Q: What stands out at this site on ThiS, a sulfur carrier in thiamine biosynthesis?

A: An arginine on a helix, beside an exposed strand, offering both a positive charge and a long flank to pack against. All structures and binding effects here are predicted by computer rather than measured.

Q: Here is the target, from Thermodesulfobacteriota: MVIVNFRLSEIGRVVISLNDPEKWETLVQRCAARSAIELGTILAVRRGRLLQGDDLVADGDEIEVFPALSGG

And here is the starting nanobody: QVQLVESGGGLVQAGGSLRLSCAASGRTFSIEATGWFRQAPGKEREFVAAIASSDGSTYYADSVKGRFTISRDNAKNTVYLQMNSLKPEDTAVYYCAADEIYIPTRRESAFQYWGQGTQVTVSS

Predicted starting complex, target first:
Amino acid sequence: MVIVNFRLSEIGRVVISLNDPEKWETLVQRCAARSAIELGTILAVRRGRLLQGDDLVADGDEIEVFPALSGG
Amino acid sequence: QVQLVESGGGLVQAGGSLRLSCAASGRTFSIEATGWFRQAPGKEREFVAAIASSDGSTYYADSVKGRFTISRDNAKNTVYLQMNSLKPEDTAVYYCAADEIYIPTRRESAFQYWGQGTQVTVSS
């Protein structure tokens, strides 16, 4: 399974069954759509490194997601 | 890709118990969330309970907490709803729903696959 923890968000802790690797940008949008919560700009971290939209997410990953502070 | 079939509905007296089953078939390895919704005549469909496959996390509507228990048998790809202390207001068609993503939410939009429903009637 993949765990995505949406910190400081009503979405919360999401559990996803993945059989094959999936791009982060696709996965995060599926989570947002299911929750019916619009995501603003976010930062995602996996094992202490920033996760980019085209990075692959696979079984066993745990991702921390934070609202980005863009300064507007 | 995933089919859900409910069973176990029927007529029961108030105060009684009933167990609903939701059997999943097809690409069942992709299911992470399974839940139950119900719809009484003339009312909107409402959330009852949900369970996550991987860690067994559960989420219940306030109206059923303490009376209903959702559980999963992984070997059978089947989710159960044990309904105890049934009341006439529990009378409804009960629908099984499932999705690849578990979010602790009451929203129907969180569930992609739906069963046909099973009737539960609670008589006084």

Numbering is sequential, with no antibody scheme, and all changes are in the binder. In CDR3, Glu100 forms a salt bridge with target Arg30 and a backbone hydrogen bond with target Ser17, while Pro104 grazes the target. Do Glu100 to His and Pro104 to Tyr improve recognition?

A: No, predicted recognition worsens, and no reliable pose emerges. Histidine gives up the negative charge facing Arg30, a plausible cost, though losing proline's rigidity could also matter.

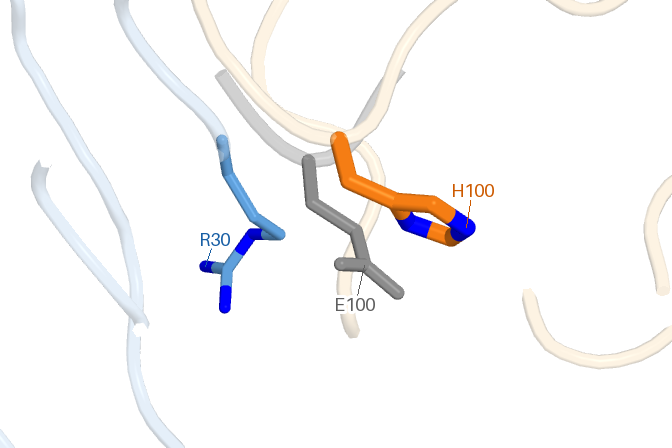
Glu100 to His by target Arg30, with the old side chain gray, the new one orange and the target blue. Here and below, any dashes link polar atoms that lie close in one sampled model; the description keeps to bonds found in a majority of the models.

Q: Nearby, Tyr102 pairs its backbone with target Val15, and Ile103 rests on target Val14, Arg34 and Ser35. With Tyr102 to Val and Ile103 to Leu, do we lose affinity?

A: Yes, predicted affinity falls, and the placement is uncertain. Valine can make the same backbone bond, so side-chain shape at either position may be responsible.

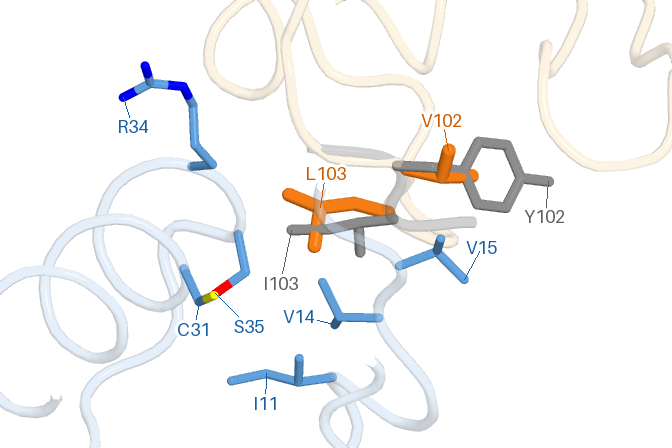
Tyr102 to Val and Ile103 to Leu near target Val14, Val15, Arg34 and Ser35.

Q: Phe29 in CDR1 lies against target Asn19, and Asp99 in CDR3 packs and pairs charges with target Arg34. What is your verdict on Phe29 to Thr with Asp99 to Leu?

A: Very unfavourable; predicted binding drops steeply, without a dependable pose. Leucine cannot form the salt bridge, which I suspect matters, though two residues change.

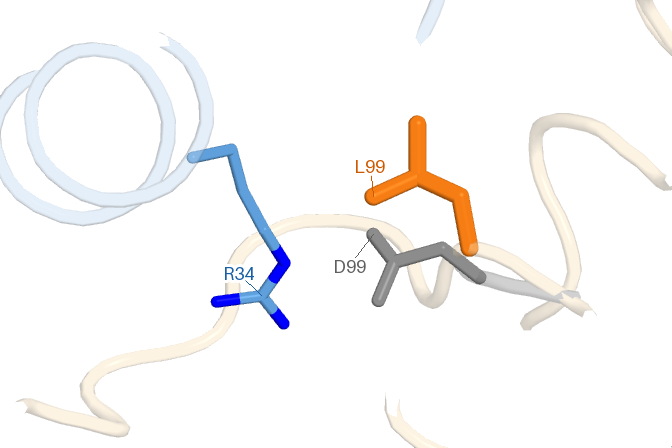
Asp99 to Leu by target Arg34, with the variant laid onto the earlier pose.

Q: Ser109 in CDR3 just brushes target Arg34 and Ala36. Does Ser109 to Gln, with Glu100 to Asp at the bridge to target Arg30, help or hurt?

A: It is predicted to help, and becomes the baseline. Asp100 keeps its backbone bond and now bridges both Arg30 and Arg34, while Gln109 makes no lasting contact. The shorter acid may sit better between the arginines, though neighbouring contacts shift too.

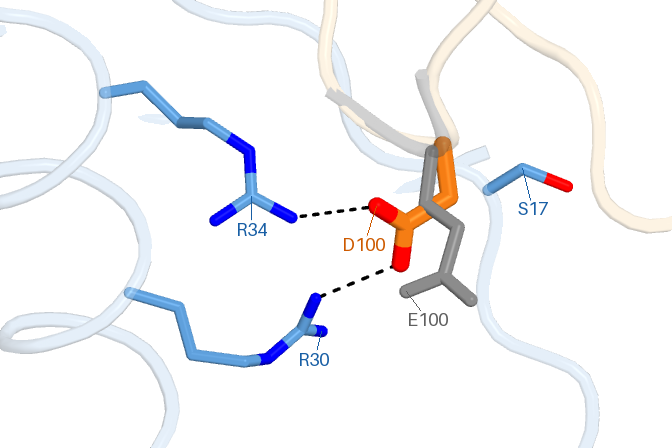
Glu100 to Asp with target Ser17, Arg30 and Arg34.

Q: Asp99 still bridges target Arg34, and Ile103 packs against that arginine and target Val14. Does binding rise after Asp99 to Glu and Ile103 to Met?

A: No, it falls sharply in the prediction, and no pose is trustworthy. Charge and hydrophobicity are preserved, so reach or branching probably matters at one or both positions.

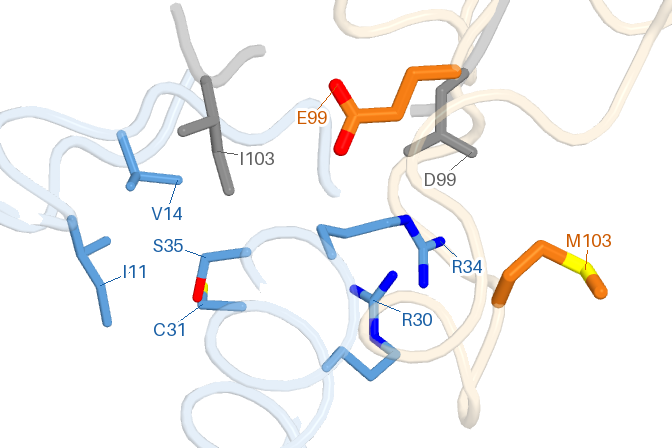
Asp99 to Glu and Ile103 to Met near target Val14 and Arg34, laid onto the earlier pose.

Q: Glu32 in CDR1 touches target Val15, and Ile101 in CDR3 nestles among target Ile16, Arg30, Cys31 and Arg34. My colleague expects Glu32 to Met with Ile101 to Trp to bind more poorly than the baseline. Is that so?

A: Yes, predicted binding is far poorer, with no settled pose. Tryptophan may be too bulky for the space between strand and helix, although the methionine could contribute.

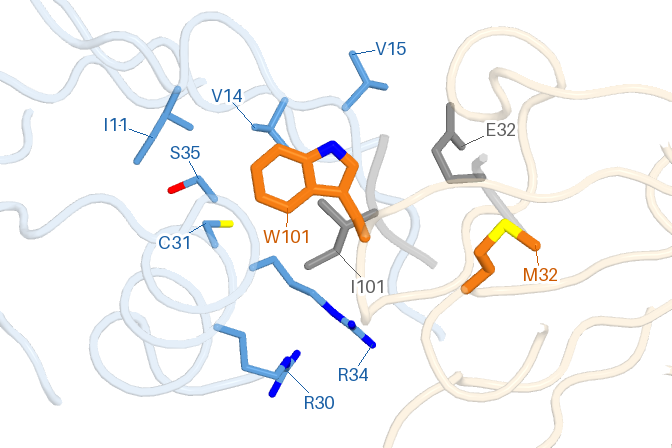
Ile101 to Trp and Glu32 to Met near target Val15, Arg30, Cys31 and Arg34.

Q: Asp55 in CDR2 pairs with target Arg13, as Asp99 does with target Arg34. Do Asp55 to Ser and Asp99 to Met improve recognition?

A: No, predicted recognition is much worse, and the binder finds no convincing position. Both acids disappear, presumably leaving those arginines less well compensated.

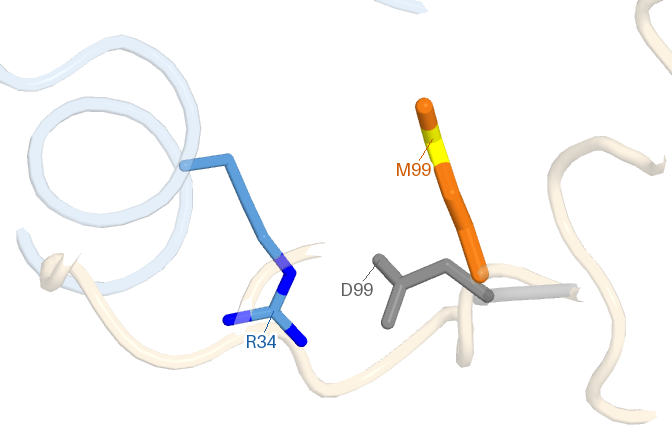
Asp99 to Met by target Arg34, laid onto the earlier pose.

Q: Phe29 packs on target Asn19 and bonds through its backbone to target Ser17; Gln109 has no steady partner. With Phe29 to Ser and Gln109 to Ser, do we lose affinity?

A: No, predicted affinity is about the same, and the baseline stands. Ser29 only skims Ser17, while Ser109 bonds to the backbone of target Arg34. The aromatic ring looks dispensable, unless the changes offset each other.

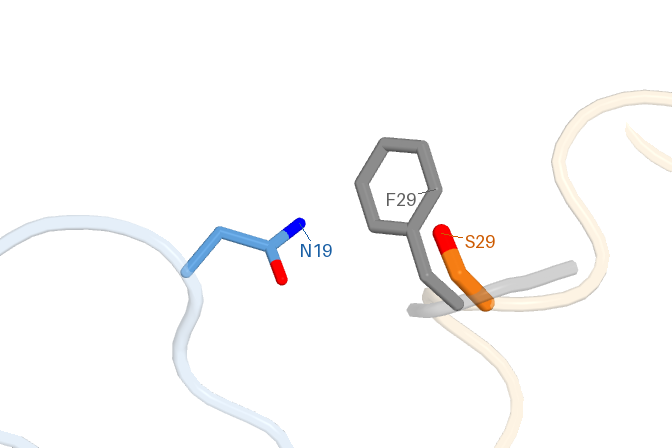
Phe29 to Ser beside target Asn19.

Q: Ser53 in CDR2 makes no consistent contact. How do you judge Ser53 to Arg together with Phe29 to Asn, at the contact with target Asn19?

A: Favourable; predicted binding goes up, and both are carried forward. Arg53 reaches target Ser17 with a hydrogen bond, Asn29 keeps only light contact, and Ile103 gains packing on target Cys31. The longer reach may help, but neither change is isolated.

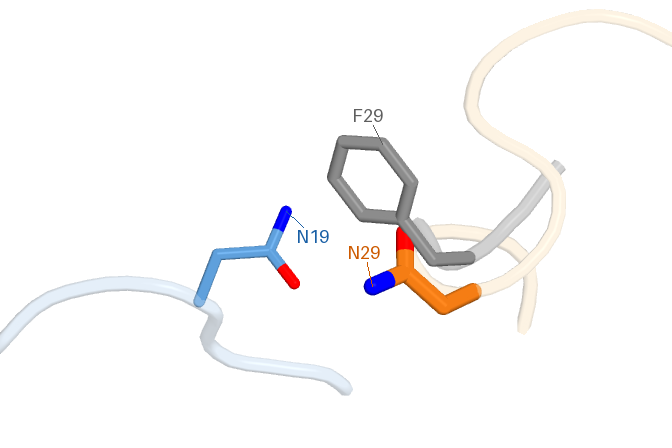
Phe29 to Asn beside target Asn19.

Q: The binder's Ala33, in CDR1, has no steady hold on the target. Does Ala33 to Lys help or hurt?

A: It helps in the prediction and joins the baseline. Lys33 has no steady contact either, while Asp55 loses its bridge to target Arg13 and Ile103 its packing on target Arg34. The contacts do not explain this gain.

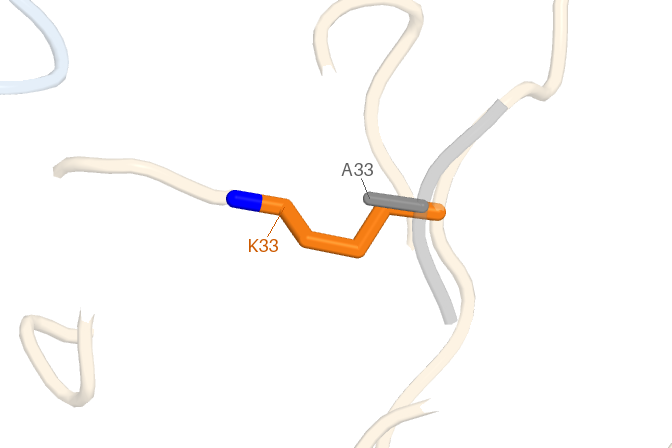
Ala33 to Lys, with no target residue close enough to draw.

Q: In CDR3, Arg107 bonds to the backbone of target Ala33 and Arg34 and packs on target Ala36, while Ala110 touches Arg34. Does binding rise after Arg107 to Asp and Ala110 to Glu?

A: No, predicted binding falls. Asp107 loses contact, Glu110 hardly meets the helix, and Asp100 no longer bridges Arg34. Aspartate cannot donate hydrogen bonds to backbone carbonyls as arginine can, which may explain the decline.

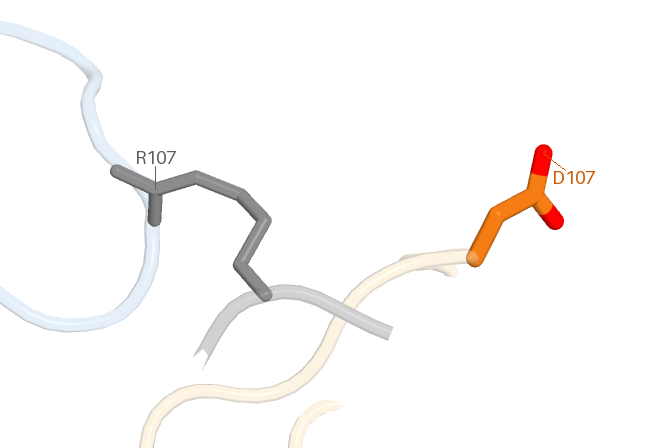
Arg107 to Asp, with the old binder laid onto the new pose and no target residue close enough to draw.

Q: Glu32 packs on target Val15 and again bonds to target Ser17; Ser54 in CDR2 touches target Met1. Would Glu32 to Gln with Ser54 to Met bind more poorly, as my colleague thinks?

A: Yes, the prediction agrees. Gln32 keeps both contacts and Met54 adds Val15, but Ile101 slips off target Cys31. Extra bulk at the edge may disturb the central packing, though the cause is unclear.

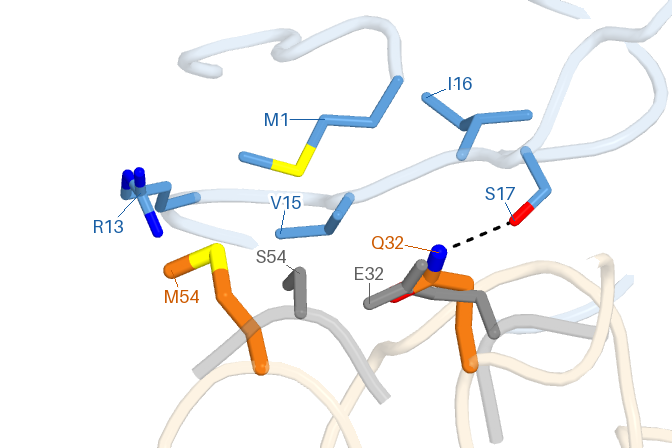
Glu32 to Gln and Ser54 to Met near target Met1, Val15 and Ser17.

Q: Ile101 sits between the target's strand and helix, and Arg107 holds the helix backbone. Do Ile101 to Tyr and Arg107 to Trp improve recognition?

A: No, predicted recognition worsens greatly, leaving no credible pose. A second aromatic at 101 fares badly, consistent with limited room, but Arg107 is lost too.

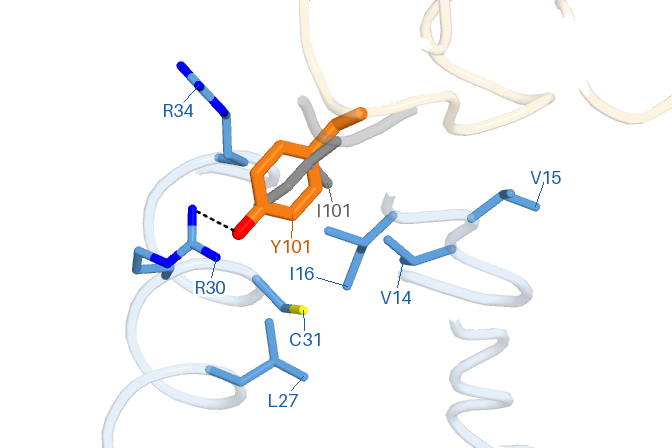
Ile101 to Tyr among target Ile16, Arg30, Cys31 and Arg34.

Q: Glu32 meets target Val15 and Ser17, whereas Pro104 has no steady contact. With Glu32 to Ser and Pro104 to Lys, do we lose affinity?

A: Yes, predicted affinity falls a long way. Ser32 hardly reaches its partners, Lys104 brushes the like-charged target Arg13, and Arg107 lets go of the helix. Proline may have been holding CDR3 in shape.

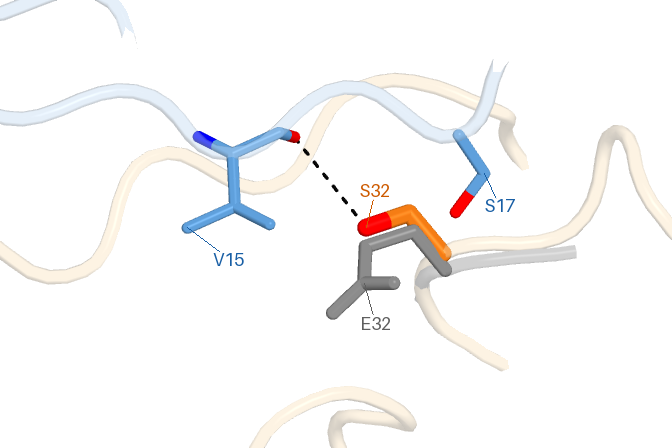
Glu32 to Ser near target Val15 and Ser17.

Q: Asn29 grazes target Ser17 and Asn19, and Asp100 bridges target Arg30 and Arg34. What about Asn29 to Leu with Asp100 to Thr?

A: Strongly unfavourable; predicted binding goes far down. Thr100 keeps the backbone bond to Ser17 but loses both salt bridges, while Leu29 stays peripheral. The missing charge is the likelier cause.

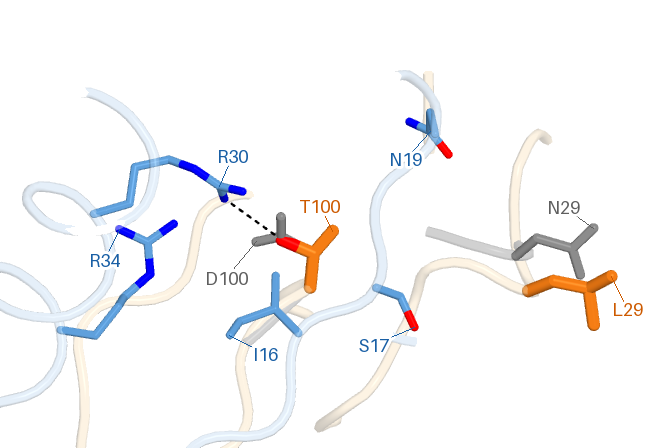
Asp100 to Thr and Asn29 to Leu near target Ser17, Asn19, Arg30 and Arg34.

Q: Ser30 in CDR1 hydrogen-bonds to target Asn19, and Arg53 to target Ser17. Does Ser30 to Gly with Arg53 to Tyr help or hurt?

A: Neither, by prediction, so the baseline stays. Gly30 bonds to Asn19 through its backbone, and Tyr53 loses contact. Arg53's bond therefore seems less important than it looked.

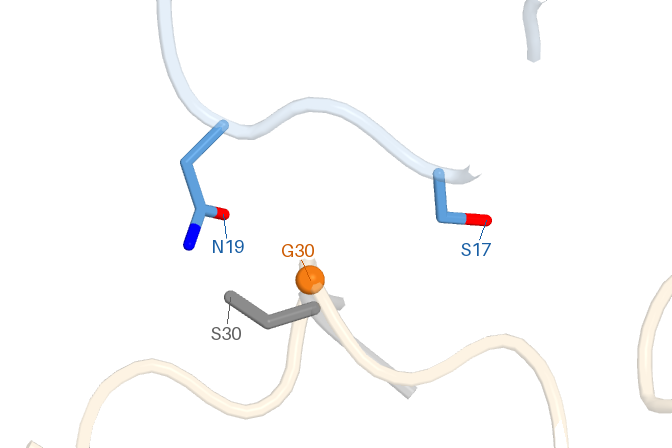
Ser30 to Gly near target Ser17 and Asn19.

Q: Does binding rise after Glu32 to Ser alone, at the contact with target Val15 and Ser17?

A: No, predicted binding stays about flat, and the baseline is kept. Ser32 bonds to Val15's backbone and the binder's Ile31 backbone picks up Ser17, perhaps compensating. This points to Pro104 to Lys, alone or in combination, as the source of the earlier drop.

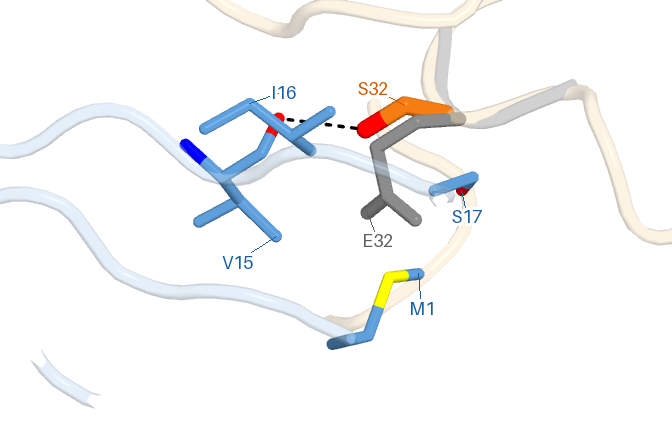
Glu32 to Ser near target Met1, Val15, Ile16 and Ser17.

Q: Which design is best overall?

A: The one carrying Phe29 to Asn, Ala33 to Lys, Ser53 to Arg, Glu100 to Asp and Ser109 to Gln. It is predicted to bind far better than the start, with moderate confidence in its interface.

Its sequence is: QVQLVESGGGLVQAGGSLRLSCAASGRTNSIEKTGWFRQAPGKEREFVAAIARSDGSTYYADSVKGRFTISRDNAKNTVYLQMNSLKPEDTAVYYCAADDIYIPTRREQAFQYWGQGTQVTVSS

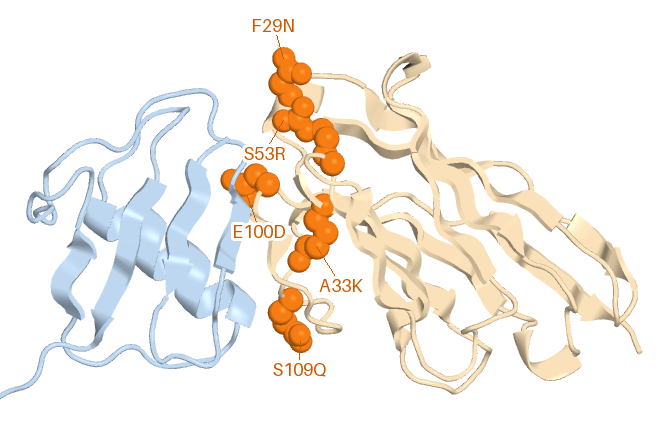
The whole final complex, with the target pale blue, the binder pale orange and the changed side chains as orange spheres.

Q: What does this target want from a binder?

A: The predictions favor an interface carried by CDR3, though paired changes leave individual roles inferred. They favor short acids at 99 and 100 facing target Arg30 and Arg34, and a compact, branched isoleucine at 101 between strand and helix. The backbones of 100 and 102 pair with target Ser17 and Val15, and Tyr102, Ile103 against target Val14, and Pro104 seem worth keeping. Arg107 supplies hydrogen-bond donors to the helix backbone.

Binder positions 29, 30, 32 and 53 look more tolerant, and lysine is favored over alanine at 33 for unclear reasons. The predictions argue against neutralizing or lengthening the central acids, putting aromatics at 101, replacing Pro104, or placing an acid at 107.